# An antibody on the strands of a TOBE domain

Picture a patch of strands edged by loops, offering threonines, a few nonpolar side chains and charges of both signs. This is the surface our antibody Fv covers on a TOBE domain-containing protein from Hydrogenimonas sp. Every structure here is a model, and every verdict on binding is a prediction drawn from it, never a measurement.

Here is the target: MNRIPATLTRIETFEGVSQLFFDADGTSLTMVGLELPKGAKVGATVTLGIKATHIIPARDIPEEMAISNALPVHIETIEKGHILSVVILRFDEIPLEAIVPADIFESLGLQENEKGYALFQASELSILEILP

Here is the starting antibody: VH: EVQLQESGPSLVKPSQTLSLTCSVTGDAVTGHDRSWIRKFPGNKLEYMGYIKLNGRTVYHPSLKSRISITRDTSKNQYYLQLNSVTTEDTATYYCARHHKGYWGQGTSVTVSS VL: DIVLTQSPATLSVTPGDSVSLSCRASQSIQINLHWYQQKSHESPRLLIKYATKSLSGIPSRFSGSGSGTDFTLSINSVETEDFGMYFCQQDFSSSYTFGGGTKLEIK

Predicted structure:
């Protein structure tokens, strides 16, 4: 489980659906869900979670795709397996792990020390912890 | 260290196009939203617009018909183009990175015959 | 457009005074309100983000409060280096706007 510290900056709720917005060191992130965690209020400091299998590494941000979240990252290491690759990404000082099919990732041509993006959907982002 | 530096002409004639460059060092121009802001005589600030990570732009409605913000990843620069300027466009122009407090020094532009 | 109205337009004070600068939004912007200081011949300096969060290196005499439509920047015991312009700025809507500014001057 990847962990990202952030500030909850905005909450929108309509007919039982909530969208939450966060600032992660100058990058905006969003989450959607049906229930607010207890203590979730605007201004809260939180730890966000995203599973490694839900991160899509990308060379560029697609212009014509409904992608909710994008983090600018540095490709730190690529551990190529037969079926899966484990890719360590770095968002500022935060390491992120992505687990993707090896052949699909290789087709991107991204190499270690290159810049790229970590893409993921708002529905795959969660609050792991609300800090006091 | 992140640094932003504006460059361009200090004097532009009315009806011409103002073109400014922001040179970025210390981070990638495509890694953050990139803004242009100007300060008028009289200490009024206007958020002119910005280019997002995905390359899409948002412009102040009063400028939308004559403003363009673009970027060049290979040069690590982004640009302001303001068409059909008038004396009302006389201002100090800043490039900035959204919400991190990184601003250029600003460049003074006078629109005059 | 979301209009930010700052008051007063000018605030004349003696060093050591404590002051409050007001910013009022034309609609709720939750906490998406940021405060900048701009001294003569300098670029704007971000002091407070998201209504209350001070940036690193900002003196503790600066504090922000409020949410929704009414926001305050407080300066506890003004120092001579604090004189200059103060602006609020919102990013709640995609069309970002600044307030008209408050000039803090020596008297």
């Amino acid at each position: 489980m990847n962990r990202i510290p952030a500030t909850l900056t905005r909450i929108e709720t309509f007919e039982g659906v909530s969208q939450l917005f966060f600032d992660a060191d100058g990058t905006s992130l969003t989450m959607v869900g049906l229930e607010l965690p207890k203590g979730a209020k605007v201004g809260a400091t939180v730890t966000l979670g995203i599973k490694a299998t839900h991160i899509i590494p990308a060379r560029d941000i697609p212009e014509e795709m409904a992608i909710s979240n994008a983090l600018p990252v540095h490709i730190e290491t690529i551990e190529k397996g037969h079926i899966l690759s484990v890719v360590i990404l770095r968002f500022d000082e935060i390491p992120l792990e992505a687990i993707v099919p090896a052949d699909i990732f290789e087709s991107l041509g991204l190499q270690e020390n290159e810049k790229g993006y970590a893409l993921f959907q708002a529905s795959e982002l969660s609050i792991l912890e609300i800090l006091p | 260290e992140v640094q932003l530096q504006e460059s361009g002409p200090s004097l532009v004639k009315p009806s011409q196009t103002l073109s400014l460059t922001c040179s970025v060092t210390g981070d990638a121009v495509t890694g953050h939203d990139r803004s242009w802001i100007r300060k008028f005589p009289g200490n009024k600030l206007e958020y002119m617009g910005y280019i997002k990570l995905n390359g899409r732009t948002v412009y102040h409605p009063s400028l939308k018909s004559r403003i363009s913000i673009t970027r060049d990843t290979s040069k690590n620069q982004y640009y302001l183009q303001l068409n059909s300027v008038t004396t009302e466009d006389t201002a100090t122009y800043y490039c900035a990175r959204h919400h991190k407090g990184y601003w250029g020094q600003g460049t003074s532009v006078t629109v005059s015959s | 457009d979301i209009v930010l109205t700052q008051s007063p337009a000018t605030l004349s004070v003696t060093p050591g005074d404590s002051v409050s600068l007001s910013c009022r939004a034309s609609q709720s912007i939750q906490i998406n309100l940021h405060w900048y200081q701009q001294k003569s011949h300098e670029s704007p300096r971000l002091l407070i983000k998201y209504a209350t969060k001070s940036l690193s290196g900002i003196p503790s005499r600066f504090s922000g409060s409020g949410s929704g439509t009414d926001f305050t920047l407080s300066i506890n015991s003004v120092e001579t280096e604090d004189f200059g312009m103060y602006f609020c700025q919102q990013d709640f809507s995609s069309s970002y706007t600044f307030g008209g500014g408050t000039k803090l001057e020596i008297k």

Numbering runs sequentially along each chain. We compare each mutant with the template, meaning the best design so far.

## Light Tyr50→Arg and Phe92→Leu

Light Tyr50 rests against target Thr9 and Asp23. Light Phe92 lies along target Arg10 and hydrogen-bonds to it through the backbone.

With arginine and leucine in their places, the mutant ranks far worse, and the model cannot place it reliably. Perhaps this surface needs flat rings, but we cannot tell which loss matters.

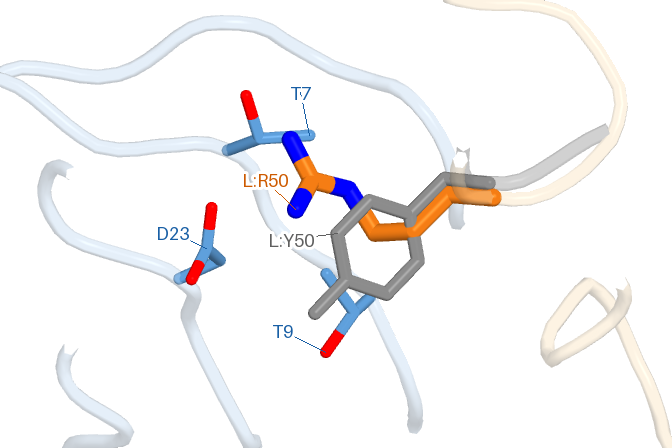
Light Tyr50→Arg, overlaid on the template's pose near target Thr7, Thr9 and Asp23, with the old side chain gray, the new one orange and the target blue. Dashes in these pictures mark polar contacts in a single prediction; the text follows the consensus of the predictions, so the two can differ.

## Light Gln30→Glu and Asn32→Gly

Light Gln30 leans on target Arg10 and hydrogen-bonds to the backbone of Ile11, while light Asn32 bonds to the target's Thr9 backbone.

Predicted binding is much weaker. Glu30 only grazes the target and Gly32 makes no lasting contact. Light Ile31 also loses target Thr9, and light Phe92 its bond to Arg10. Neither new side chain can donate a hydrogen bond, which may loosen the whole loop.

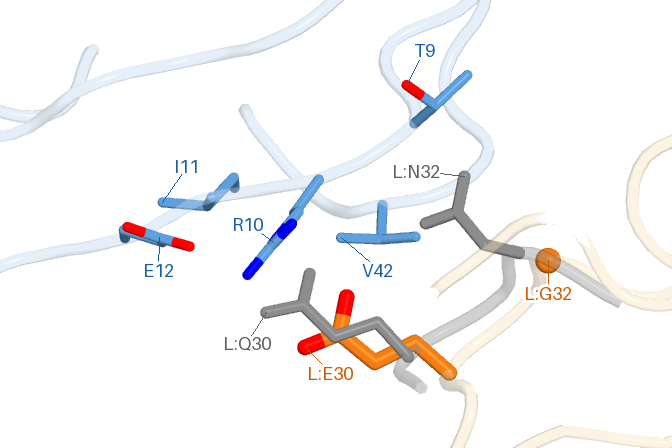
Light Gln30→Glu and Asn32→Gly beside target Thr9, Arg10 and Ile11.

## Light Gln30→Ser and Ile31→Val

Now we shorten light Gln30, the partner of target Arg10 and Ile11, together with light Ile31, which touches target Thr9 and Val42.

The modelled interface deteriorates sharply, leaving no dependable pose. Serine may be too short to reach the target backbone, though this pair cannot separate the mutations.

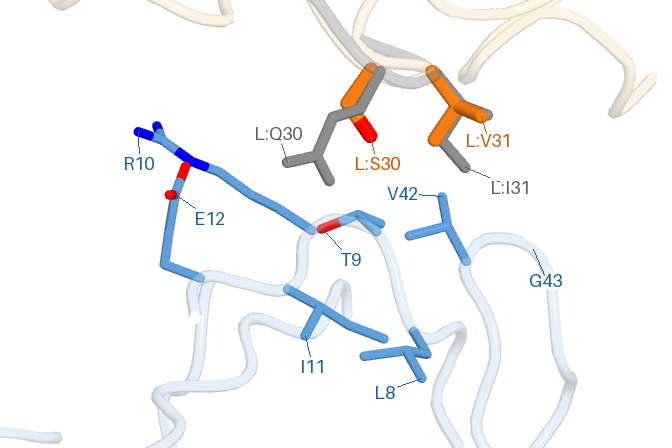
Light Gln30→Ser and Ile31→Val, overlaid on the template's pose near target Thr9, Arg10, Ile11 and Val42.

## Heavy Ala28→Leu and light Lys49→Ser

Heavy Ala28 touches target Lys115. Light Lys49, a framework residue, forms a salt bridge with target Asp23.

The ranking is about the same, so we keep the template. Leu28 still meets Lys115, while Ser49 lets go of the target. That salt bridge seems dispensable, unless the leucine offsets its loss.

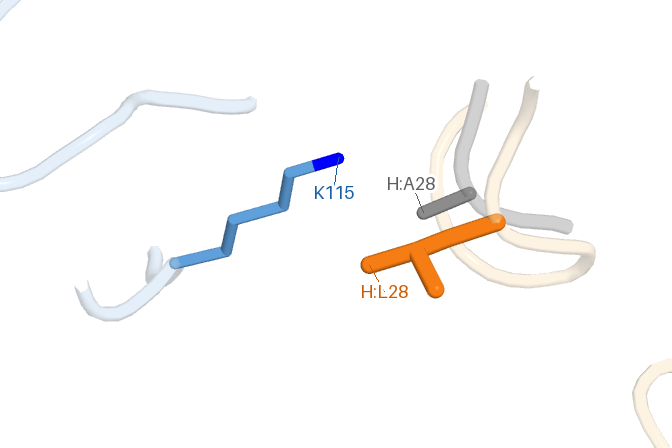
Heavy Ala28→Leu beside target Lys115.

## Heavy Leu53→Gly and light Tyr50→His

Heavy Leu53 makes a hydrophobic contact with target Ile61, and light Tyr50 covers target Thr9 and Asp23.

This mutant ranks far worse, and its placement is uncertain. Glycine removes a side chain and histidine offers a smaller ring, so lost packing at either site could be responsible.

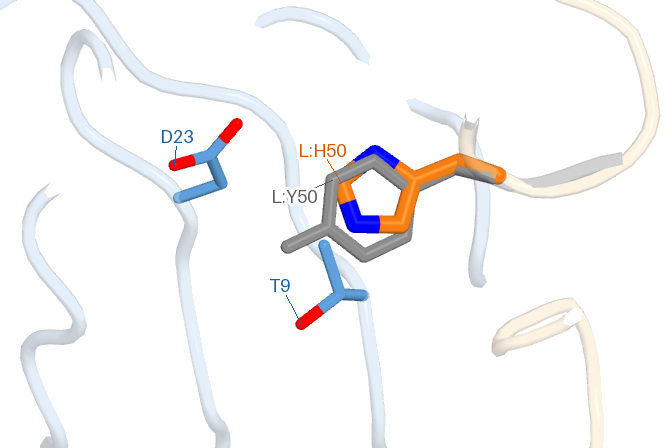
Light Tyr50→His beside target Thr9 and Asp23.

## Heavy Thr30→Arg and Leu53→Val

Heavy Thr30 hydrogen-bonds to target Tyr117 through both backbone and side chain. Heavy Leu53, again, sits against target Ile61.

Predicted binding weakens greatly, with no trustworthy pose. Arginine may be unwelcome near target Lys115, or valine may fall short of Ile61.

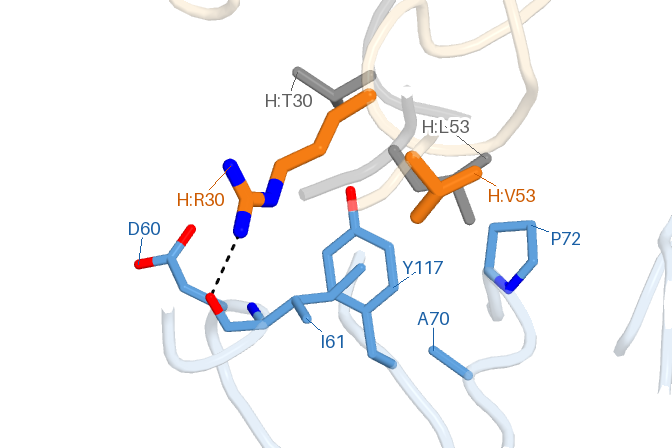
Heavy Thr30→Arg and Leu53→Val near target Ile61, Pro72 and Tyr117.

## Heavy Thr30→Asp

Here heavy Thr30, with its hydrogen bonds to target Tyr117, changes alone.

The modelled interface improves, and this becomes our template. Asp30 preserves those bonds and adds a salt bridge to target Lys115, while heavy Leu53 now touches Tyr117 too. The likely lesson is that a short acidic side chain can keep threonine's role and also pair with a nearby positive charge.

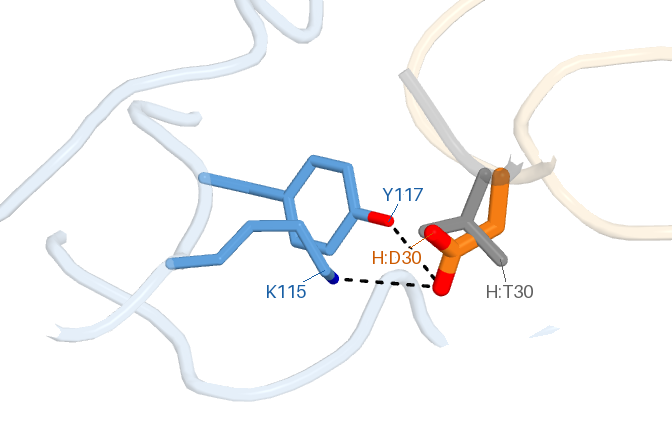
Heavy Thr30→Asp beside target Lys115 and Tyr117.

## Heavy Gly31→Ser and His99→Lys

Heavy Gly31 just brushes target Pro72, and heavy His99, in CDR-H3, has no consistent partner on the target.

Predicted binding is stronger, so both mutations go forward. Ser31 settles against Pro72, and Lys99 forms a salt bridge with target Asp23. Light Lys49 gives up its own bridge to Asp23, while light Tyr50 gains a hydrogen bond there. Putting two idle positions to work probably helps, though we cannot divide the credit.

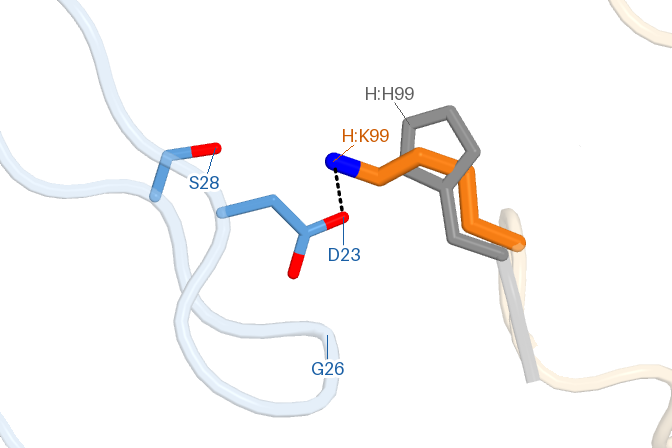
Heavy His99→Lys near target Asp23, Gly26 and Ser28.

## Light Gln30→Phe and Phe92→Leu

Both light residues lie against target Arg10, with Gln30 also bonding to the target's Ile11 backbone.

The mutant ranks far worse, and the model finds no convincing arrangement. Phenylalanine cannot make glutamine's hydrogen bond, and leucine lacks a flat face for arginine. Either might explain it.

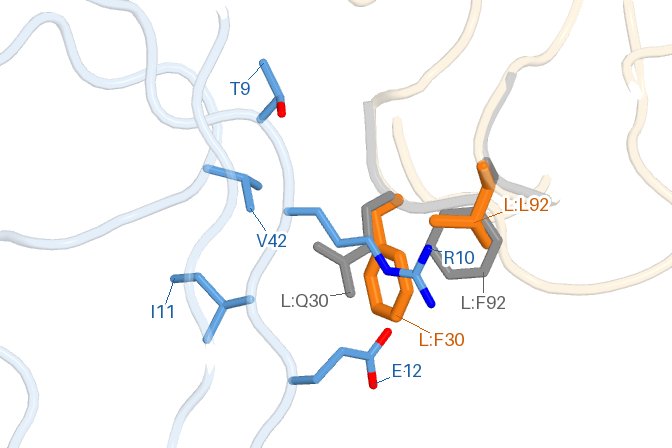
Light Gln30→Phe and Phe92→Leu, overlaid on the template's pose near target Arg10 and Ile11.

## Heavy Leu53→Tyr and Lys99→Arg

In this template, heavy Leu53 touches target Ile61 and Tyr117, and heavy Lys99 pairs with target Asp23.

The modelled interface deteriorates badly, and the pose becomes unreliable. Since arginine keeps the charge, we might suspect crowding by tyrosine, but both side chains grow.

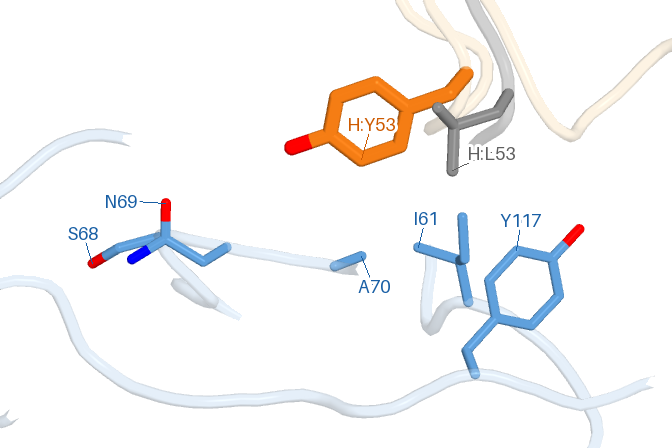
Heavy Leu53→Tyr near target Ile61, Ala70 and Tyr117.

## Heavy Ala28→Trp and light Phe92→Trp

Tryptophan replaces both heavy Ala28, next to target Lys115, and light Phe92, next to target Arg10.

Predicted binding is essentially unchanged, and the template stays. Each tryptophan keeps its predecessor's contacts, including the backbone bond to Arg10. Light position 92 apparently accepts another aromatic ring, and extra bulk finds no new partners.

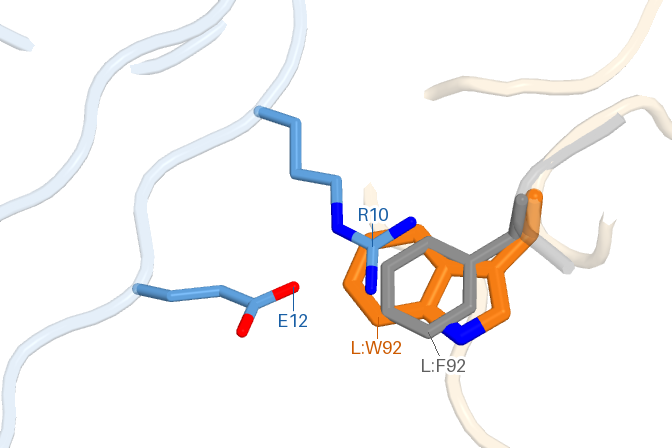
Light Phe92→Trp beside target Arg10 and Glu12.

## Heavy Ser31→Met and Arg56→Ile

Heavy Ser31 touches target Pro72, and heavy Arg56 hydrogen-bonds to the backbone of target Glu63.

This one ranks about level with the template, which we retain. Met31 reaches beyond Pro72 to target Val73, His74 and Lys115, while Ile56 loses touch with the target. A gain and a loss may be cancelling.

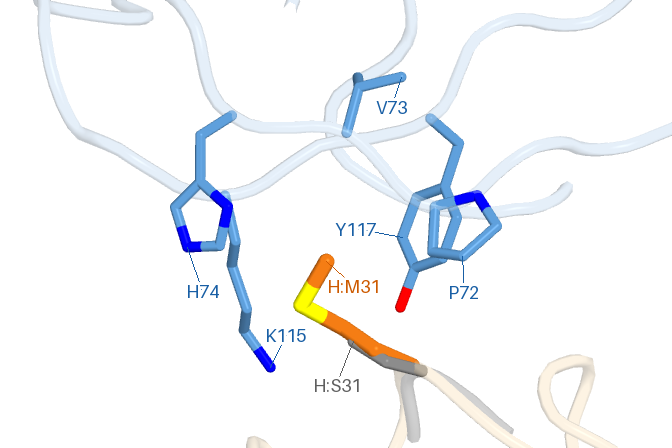
Heavy Ser31→Met near target Pro72, Val73, His74 and Lys115.

## Heavy Asp30→Leu and light Tyr50→Leu

Heavy Asp30 engages target Lys115 and Tyr117, though it sits near the like charge of target Asp60. Light Tyr50 covers target Thr9 and hydrogen-bonds to Asp23.

With leucine at both, predicted binding is far weaker. Leu30 keeps only the backbone bond to Tyr117. Leu50 touches target Thr7, Thr9 and Asp23, but without a hydrogen bond. Light Lys49 regains Asp23, while heavy Leu53 loses Tyr117 and heavy Arg56 loses Glu63. Nonpolar contact seems a poor substitute for these polar links.

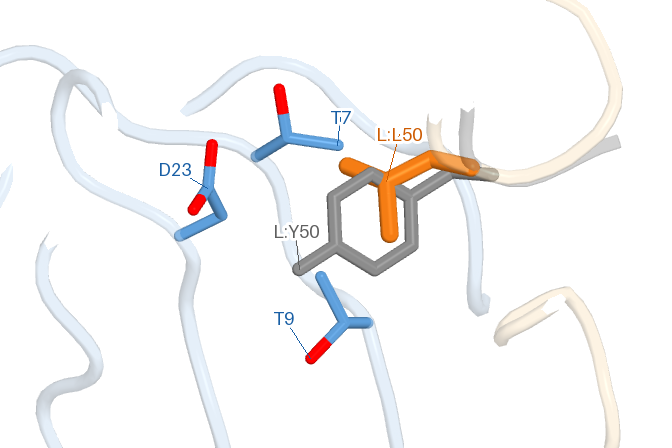
Light Tyr50→Leu beside target Thr7, Thr9 and Asp23.

## Heavy Ser31→Phe and light Ile31→Val

We return to heavy Ser31, on target Pro72, and light Ile31, on target Thr9 and Val42.

The mutant ranks better and becomes the template. Phe31 spreads across target Pro72, Val73, His74, Lys115 and Tyr117. Val31 keeps isoleucine's partners and adds target Gly43, and light Lys53 gains hydrogen bonds to the Gly43 backbone and Thr45. Heavy Ala28 loses Lys115, heavy Leu53 loses Tyr117, and heavy Asp30 is no longer close to Asp60.

The ring's broad contact is a plausible cause, but valine may contribute. Its acceptance here also casts suspicion on serine in the earlier light Gln30→Ser pairing.

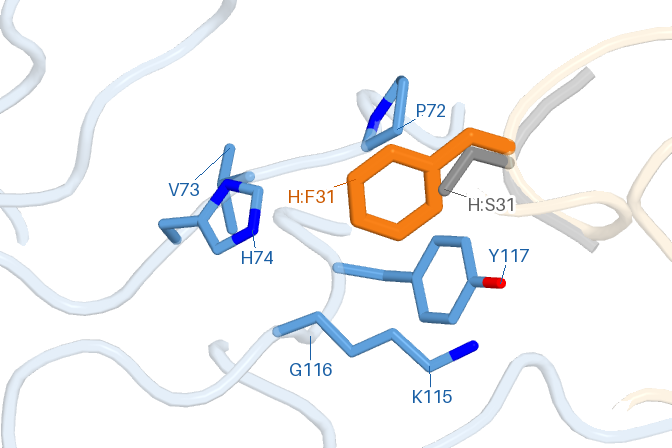
Heavy Ser31→Phe near target Pro72, Val73, His74, Lys115 and Tyr117.

## Light Asn32→Phe

Light Asn32 supplies a hydrogen bond to the backbone of target Thr9.

Changing it alone makes the modelled interface deteriorate severely, with no credible pose. Phenylalanine, like glycine earlier, cannot make that side-chain bond, suggesting that the amide matters. The ring may also be too bulky.

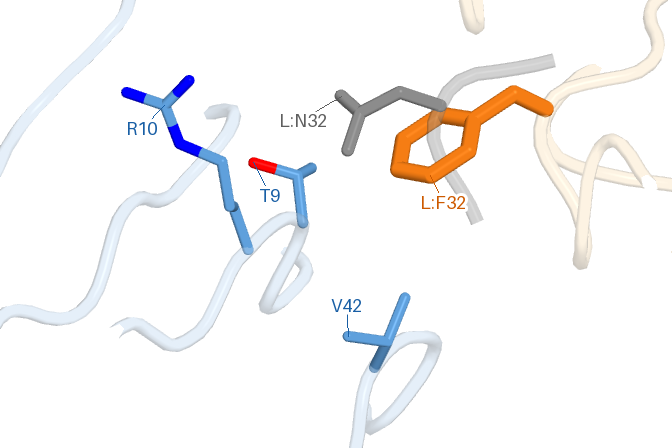
Light Asn32→Phe near target Thr9, Arg10 and Val42.

## Heavy Asp30→Gly and Leu53→Gly

Heavy Asp30 holds target Lys115 and Tyr117, and heavy Leu53 meets target Ile61.

Without these side chains the mutant ranks far worse and cannot be positioned with confidence. Lost charge pairing, lost packing and floppier loops could all contribute.

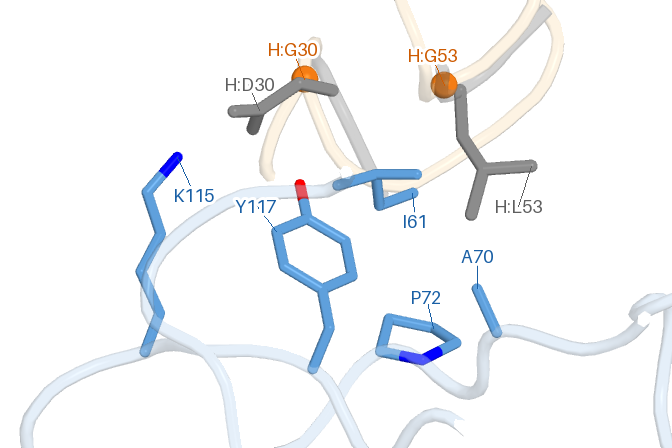
Heavy Asp30→Gly and Leu53→Gly, overlaid on the template's pose near target Ile61, Lys115 and Tyr117.

## What this target wants

The best design carries heavy Thr30→Asp, Gly31→Phe and His99→Lys, plus light Ile31→Val. It ranks far better than the start, and its interface is predicted with confidence.

Here is its sequence: VH: EVQLQESGPSLVKPSQTLSLTCSVTGDAVDFHDRSWIRKFPGNKLEYMGYIKLNGRTVYHPSLKSRISITRDTSKNQYYLQLNSVTTEDTATYYCARHKKGYWGQGTSVTVSS VL: DIVLTQSPATLSVTPGDSVSLSCRASQSIQVNLHWYQQKSHESPRLLIKYATKSLSGIPSRFSGSGSGTDFTLSINSVETEDFGMYFCQQDFSSSYTFGGGTKLEIK

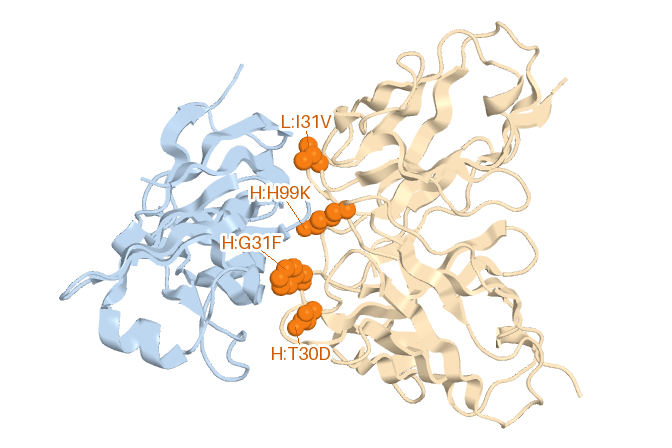
The final complex, with the target pale blue, the antibody pale orange and the side chains that differ from the start as orange spheres.

On the heavy chain, the predictions favor a short acid at 30 for target Lys115 and Tyr117, and a broad aromatic at 31 over the Pro72 patch. They favor keeping Leu53 and Asn54 against target Ile61, and Arg56 by Glu63. Heavy Lys100 pairs with target Asp25. Heavy Lys99 ends up touching target Gly26 and bonding to Ser28, so its earlier bridge to Asp23 appears optional.

On the light chain, they favor the amides of Gln30 and Asn32 for the target backbone, with a small branched residue between them. They also favor Tyr50 at target Asp23, Lys53 by Gly43 and Thr45, and an aromatic at 92 against Arg10.

Bulk at heavy 28 brings no evident predicted gain. Every mutant replacing heavy Leu53 or light Gln30, Asn32 or Tyr50 ranks far worse, although only Asn32 is tested alone. The predictions therefore favor leaving those in place, avoiding greasy substitutes for hydrogen-bonding side chains, and adding contact where the antibody has little.